The target is an ATP-dependent DNA helicase Hel308-like domain-containing protein from Methanosarcinales, and the sequence shown may be a single domain of it. The binder is a 63-residue minibinder with three helices.

Target sequence: MSEVKTAVLLLEWISESKEDNITSRFNIGPGDIRAQADTAQWLMHSTARIFAYLGSEQAGFAQELVERISYGAAKELLPIIKIKGIGRVRARKLYNAGYKDIEAIRMAEFKALADIIGPKIAANTLRQLGIDIDEKSSDFTENIKAQQNLEDF
Starting binder sequence: MARKSPEELAEEVEEDYRELFPGYGRRSQVILAAIFRSENEEALREYLRAVREAAEERRARRR

Backbone model:
Amino acid sequence: MSEVKTAVLLLEWISESKEDNITSRFNIGPGDIRAQADTAQWLMHSTARIFAYLGSEQAGFAQELVERISYGAAKELLPIIKIKGIGRVRARKLYNAGYKDIEAIRMAEFKALADIIGPKIAANTLRQLGIDIDEKSSDFTENIKAQQNLEDF
Amino acid sequence: MARKSPEELAEEVEEDYRELFPGYGRRSQVILAAIFRSENEEALREYLRAVREAAEERRARRR
């Protein structure tokens, strides 16, 4: 794959194009996206270190690109995509629902998060943020049971 | 006229980049230049300057 073509692939990746669209357009597998991203992330990290050493104002921008390449995401997702278990798809769903930073997620109701990303991921997310959640005893579990009873009619 | 391509820009800093990061070559430069141009043209200009300046400093230390 040509160097320019690789750059276009990576630009689509960090602009949140779906993996299936990238693999189809560039005739590659999902593992190939990760391989190109890992190489580019290392190169960009090296550039960020040069910028920092020279006191360049662009050091922060380069470091931002390192993160965007790592996660395959737009800049606005970076505050929340660092949560373990929150990938580029889940981060975009949370952001579009109004959960644009860690504090917004920390203040969210468990049920609201669980409706977006599932109860297991939502519980794990809140636990990472210092909120003690037992998903087996959550309101979501009781709400699911109530919903199932209604559907039986 | 048309601005320099990512390939042309990579050639301008290739020797300097190799001074800083042996084992990384023209392919690496073209990829970085293309990404910077697309995302932030000011960062592209700063990248080219920074690589040259850092390489010159490293060469000066070896003398």
């Amino acid at each position: 794959m040509s160097e320019v073509k690789t750059a276009v692939l990576l630009l689509e990746w960090i602009s949140e194009s779906k993996e299936d669209n990238i693999t189809s357009r560039f005739n590659i597998g999902p593992g190939d996206i990760r391989a190109q991203a890992d190489t580019a992330q290392w190169l960009m990290h090296s550039t960020a270190r040069i910028f920092a050493y020279l006191g360049s104002e662009q050091a922060g921008f380069a470091q931002e690109l390192v993160e965007r390449i790592s996660y395959g995401a737009a800049k606005e997702l970076l505050p929340i995509i660092k949560i373990k278990g929150i990938g580029r798809v889940r981060a975009r769903k949370l952001y579009n629902a109004g959960y644009k930073d860690i504090e917004a997620i920390r203040m969210a109701e468990f049920k609201a998060l669980a409706d977006i990303i599932g109860p297991k991921i939502a519980a794990n997310t809140l636990r990472q943020l210092g909120i003690d959640i037992d998903e087996k005893s959550s309101d979501f579990t009781e709400n699911i049971k109530a919903q199932q009873n209604l559907e039986d009619f | 006229m048309a601005r320099k391509s990512p390939e042309e820009l990579a050639e301008e800093v290739e020797e300097d980049y190799r001074e800083l990061f042996p084992g990384y070559g023209r392919r690496s430069q073209v990829i970085l230049a293309a990404i910077f141009r697309s995302e932030n043209e000011e960062a592209l200009r700063e990248y080219l300057r920074a690589v040259r300046e850092a390489a010159e400093e490293r060469r000066a230390r070896r003398r």

The site on the target is mostly nonpolar and helical. E3, V4, T6, A7, L10, L11 and I14 form one part of it; W42, L43, M44, S46, T47, I50, F51, Y53 and L54 form a second; Q58, F61 and L65 form a third, with S56 and E57 in a nearby loop. The binder meets this surface mainly through helix 2 (from S28 to E39), helix 3, and the loops on either side of helix 2. Structures and binding outcomes alike are computed predictions, with no measured affinity behind them. Each design below is compared with the template, the running best at that point.

The first design carries R27N and A43S. In the template, binder R27, in the loop before helix 2, contacts target E3 and hydrogen-bonds to T6 and to the backbone of M1, while A43, at the start of helix 3, rests against Q58 and F61. If R27N and A43S are made, binding to the target is likely to be poorer, and the template stands. The variant's contacts cannot be read reliably. Loss of the positive charge near E3 may contribute, but the two substitutions are not separated.

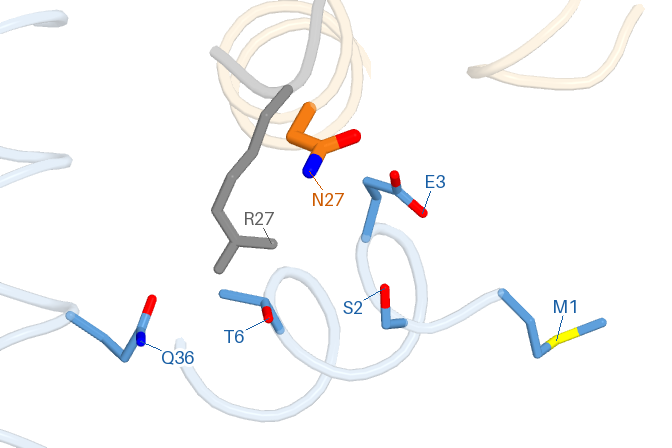
Close-up of R27N, with the old side chain gray, the new one orange, and target residues including M1, E3 and T6 blue. Throughout, dashed lines are the polar contacts of just the one model drawn; a bond that most other predictions lack is treated as absent in the text.

The next design carries E39L, at the end of helix 2. E39 lies against target L11 and I14 and forms a salt bridge with R68. Computationally, the binder carrying E39L binds favorably compared with the running best, and it becomes the template. L39 gives up the salt bridge and contacts L11, F61 and L65, while binder I35 gains contact with A7. A nonpolar side chain probably suits these nonpolar neighbors better than a charged one.

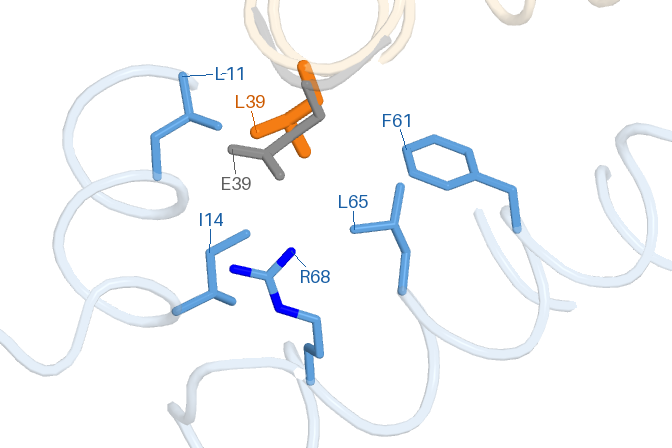
Close-up of E39L, showing target residues L11, I14, F61, L65 and R68.

A34D and A43G come together in the next design. A34, in helix 2, makes only marginal contact with target A7; A43 contacts Q58 and F61. The predicted classification of A34D with A43G is affinity-reducing, so the template is retained. D34 now contacts A7, whereas G43 has only slight contact with F51 and Q58. A charge beside an alanine and a smaller side chain at position 43 are both plausible causes, and the pair does not tell them apart.

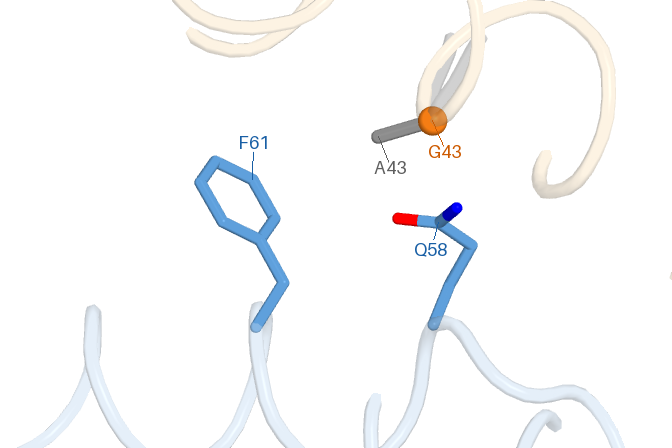
Close-up of A43G, showing target residues Q58 and F61.

I35Q changes the middle of helix 2, where I35 sits against target A7 and L10. For I35Q and binding to the target, the predicted direction is strongly downward, and the template is unchanged. No dependable placement is available for Q35. The likely reason is polarity: an amide replaces a hydrocarbon side chain among nonpolar residues.

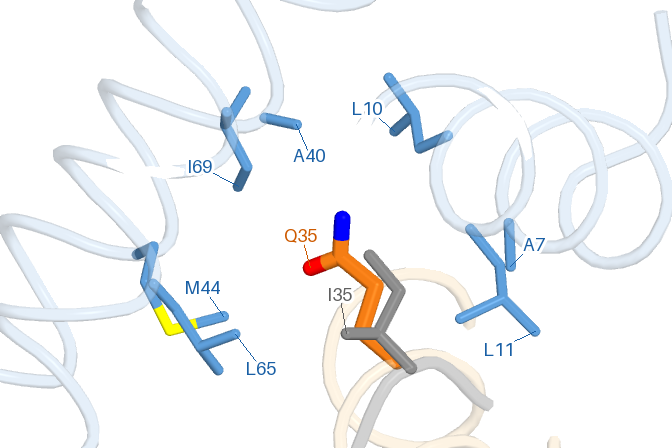
Close-up of I35Q, showing nearby target residues including A7, L10 and L11.

L32Y lies one turn earlier in helix 2, where L32 contacts target L43. For the L32Y variant, the interface with the target is predicted to bind worse, and the template stays as it is. Y32 does gain contacts: it touches A40, L43 and M44, and its side chain hydrogen-bonds to the backbones of A40 and M44. Binder S28, however, loses its contact with L43. The larger aromatic ring may disturb the neighboring packing, at a cost the new hydrogen bonds do not repay.

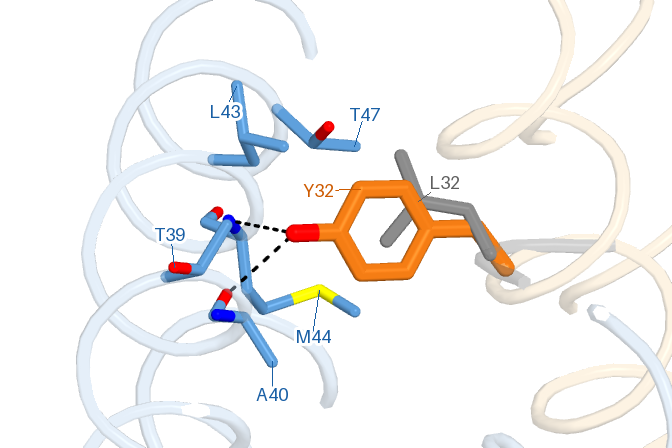
Close-up of L32Y, showing target residues T39, A40, L43, M44 and T47.

A55G is in helix 3, at a position with no lasting target contact. If A55G is made, binding to the target is likely to be comparable, and the substitution is not carried forward. G55 makes no lasting contact either, which is consistent with a position that lies away from the interface.

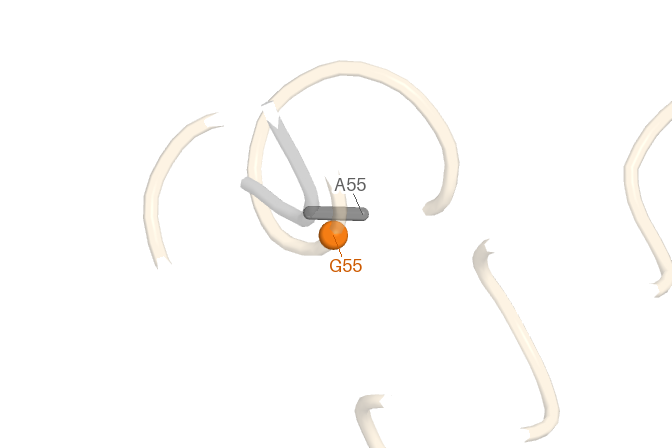
Close-up of A55G, where no target residue is close enough to be drawn.

F36K and L39F both alter helix 2. F36 contacts target M44, T47 and F61; L39 contacts L11, F61 and L65. Computationally, the binder carrying F36K and L39F binds very unfavorably compared with the running best, which remains the template. Neither new side chain has a trustworthy modelled position. Placing a lysine charge among nonpolar residues is a likely problem, though the effect of L39F cannot be isolated here.

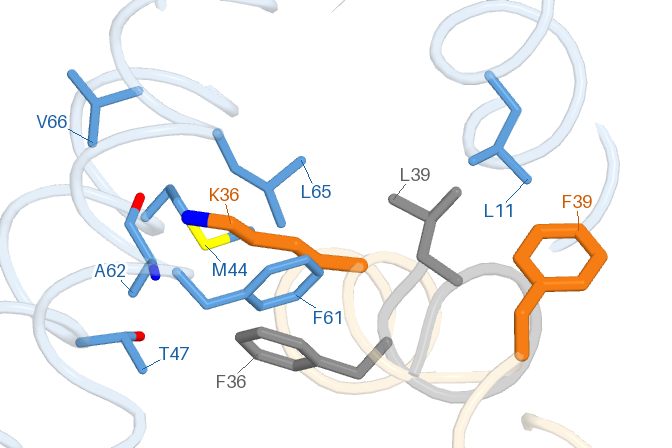
Close-up of F36K and L39F, laid onto the earlier design's pose, with target residues including L11, M44, T47, F61 and L65.

L39V changes position 39 alone, starting from the same contacts with target L11, F61 and L65. The predicted classification of L39V is affinity-reducing, by a large margin, and L39 is kept. V39 reaches only L65. Elsewhere, binder N40 loses its hydrogen bond to Q58, and A43 loses its contact with the same residue. Valine is nonpolar but shorter than leucine, so it probably fills this pocket less well.

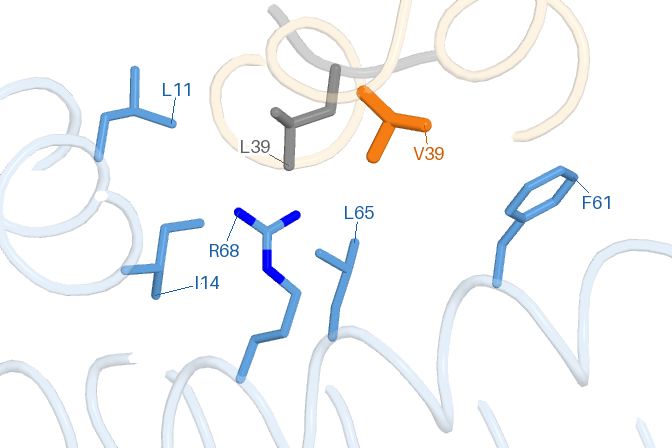
Close-up of L39V, showing target residues L11, I14, F61, L65 and R68.

A50E is in the middle of helix 3, where A50 rests against target F51. For A50E and binding to the target, the predicted direction is strongly downward, and the template does not change. The position of E50 is not modelled with confidence. A longer, charged side chain is likely to be a poor match for a spot where a small nonpolar one faces an aromatic ring.

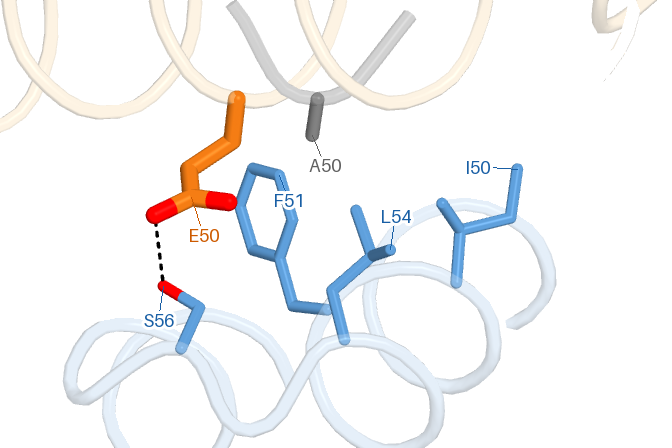
Close-up of A50E, showing target residues I50, F51, L54 and S56.

Y24H and L32M are combined in the next design. Y24, in the loop before helix 2, contacts target W42 and L43; L32 contacts L43. For the variant with Y24H and L32M, the interface with the target is predicted to bind better, and both substitutions enter the template. H24 contacts L43 and hydrogen-bonds to its backbone and to S46. M32 reaches L43, M44 and T47, and binder R27 gains a salt bridge with E3. Added polar contacts and a longer nonpolar side chain may both help, but their shares are unknown.

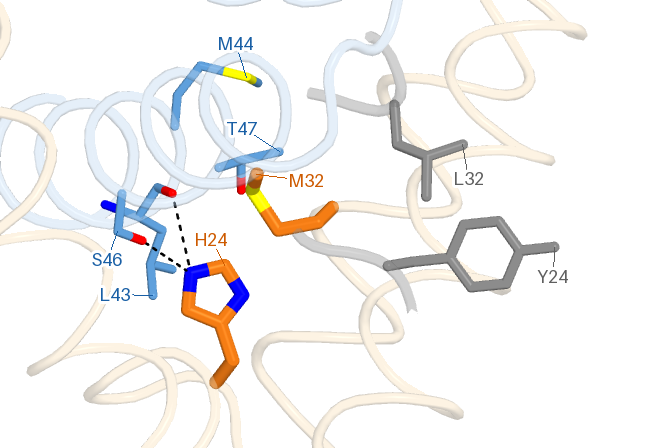
Close-up of Y24H and L32M, with the old binder laid onto the new pose and target residues L43, M44, S46 and T47 shown.

F21V is in the same loop, where F21 contacts target I50. If F21V is made, binding to the target is likely to be poorer, so F21 stays. V21 touches W42 instead of I50. The smaller side chain, without an aromatic ring, probably covers less of the nonpolar surface.

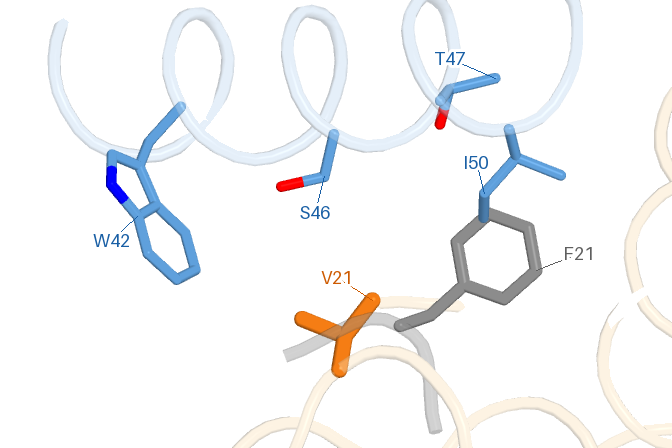
Close-up of F21V, showing target residues W42, S46, T47 and I50.

R27K and N40F alter the loops at either end of helix 2. R27 contacts target E3 and forms a salt bridge with it; N40 hydrogen-bonds to Q58 and contacts F61. Computationally, the binder carrying R27K and N40F binds very unfavorably compared with the running best, and the template is kept. Neither new residue is placed reliably. Lysine preserves the positive charge, so loss of charge at position 27 cannot be the explanation; losing the polar amide at position 40 may matter, but the pair leaves this open.

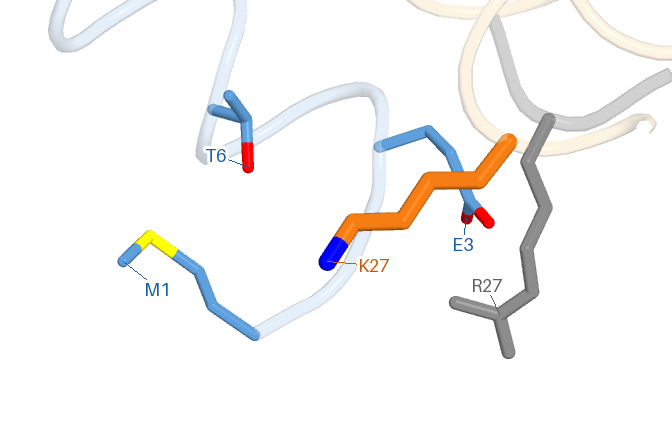
Close-up of R27K, showing target residues M1, E3 and T6.

P6V and Y47F come next. P6, in helix 1, has no lasting target contact; Y47, in helix 3, contacts target T47 and F51. The predicted classification of P6V with Y47F is affinity-enhancing, and both are carried forward. V6 only grazes V4, and F47 keeps both contacts of the tyrosine. Binder F36 gains contact with F51, while R27 loses its salt bridge with E3. Removing a hydroxyl beside F51 may help, but the benefit cannot be assigned to either substitution.

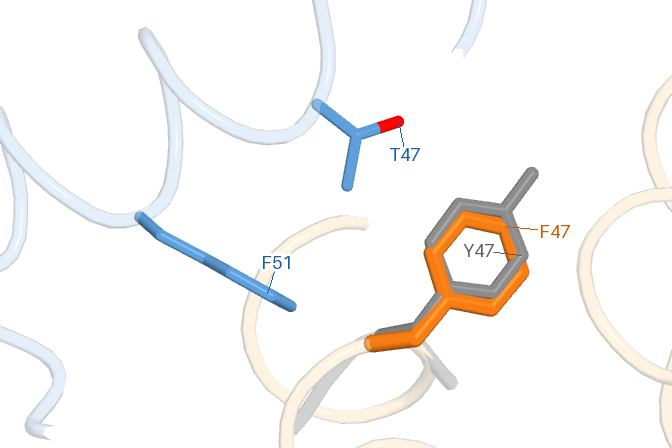
Close-up of Y47F, showing target residues T47 and F51.

F36H tests position 36 on its own. F36 now contacts target M44, T47, F51, F61 and L65. For F36H and binding to the target, the predicted direction is strongly downward, and F36 is retained. The pose of H36 is too uncertain to interpret. Histidine is aromatic but smaller and more polar, which probably suits this largely nonpolar cluster poorly.

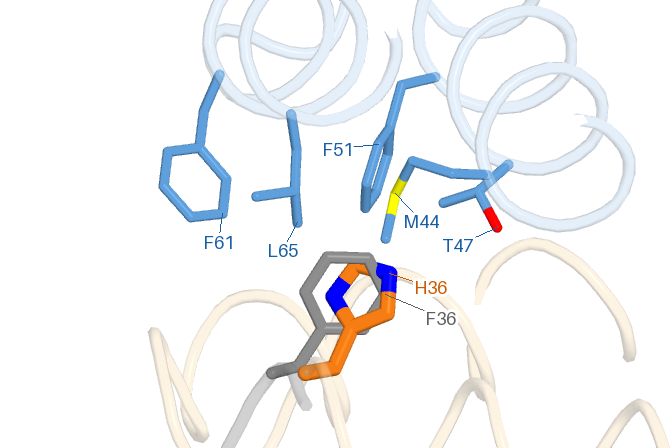
Close-up of F36H, showing target residues M44, T47, F51, F61 and L65.

N40Q is in the loop after helix 2, where N40 hydrogen-bonds to target Q58 and contacts F61. For the N40Q variant, the interface with the target is predicted to bind better, and the substitution joins the template. Q40 keeps F61 but loses the hydrogen bond. Elsewhere, H24 bonds to S46, R27 regains its salt bridge with E3, and E46 contacts S56; F21 loses W42 and A43 loses Q58. The gains may outweigh the losses, although the contacts do not settle why.

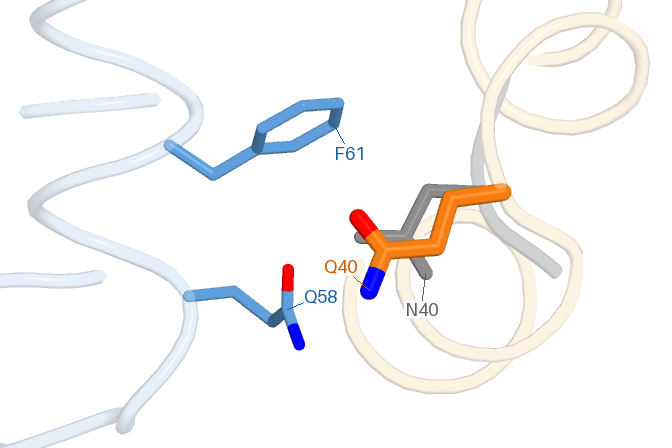
Close-up of N40Q, showing target residues Q58 and F61.

M1L changes the binder's first residue, which has no lasting target contact. If M1L is made, binding to the target is likely to be much poorer, and the template stands. L1 makes no lasting contact either, though binder E7 loses V4 and I31 loses A7. These small losses do not readily explain so large a predicted drop.

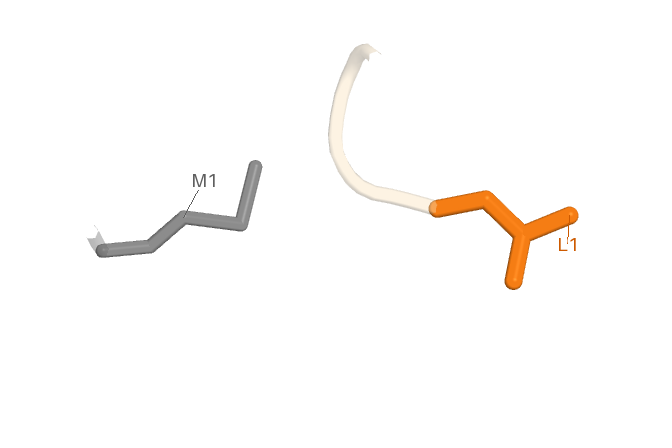
Close-up of M1L, with the old binder laid onto the new pose; no target residue is close enough to be drawn.

The overall best is therefore the template with N40Q, which carries P6V, Y24H, L32M, E39L, N40Q and Y47F relative to the start. It is predicted to bind far better than the starting design, with a confidently modelled interface.

Final binder sequence: MARKSVEELAEEVEEDYRELFPGHGRRSQVIMAAIFRSLQEEALREFLRAVREAAEERRARRR

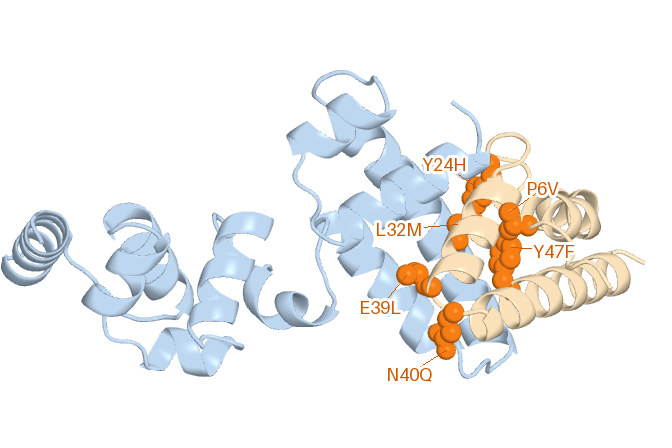
The whole final complex, with the target pale blue, the binder pale orange, and side chains that differ from the start shown as orange spheres.

The predictions favor a binder whose helix 2 presents a continuous nonpolar face to this target. Position 35 needs a hydrocarbon side chain against A7 and L10, and position 36 a phenylalanine among M44, T47, F51, F61 and L65. Position 39 favors leucine against L11, F61 and L65: glutamate and valine both fare worse there, and phenylalanine was tried only alongside F36K. At position 32, tyrosine is disfavored and methionine appears in a favorable pair.

In helix 3, a small nonpolar residue at position 50 and an aromatic one at position 47 suit F51. Phenylalanine is favored over valine at position 21, near I50. Polar groups seem best kept to the edges: arginine at 27 near E3, histidine at 24 near S46, and glutamine at 40 beside F61. Support for R27 and H24 comes only from combined substitutions, as does the case for keeping alanine at 43. The main things to avoid are charged or polar side chains at positions 35, 36 and 50, and shortened ones at 21 and 39. Lack of target contact is no guarantee of tolerance: A55G is predicted to be neutral, yet M1L is strongly unfavorable.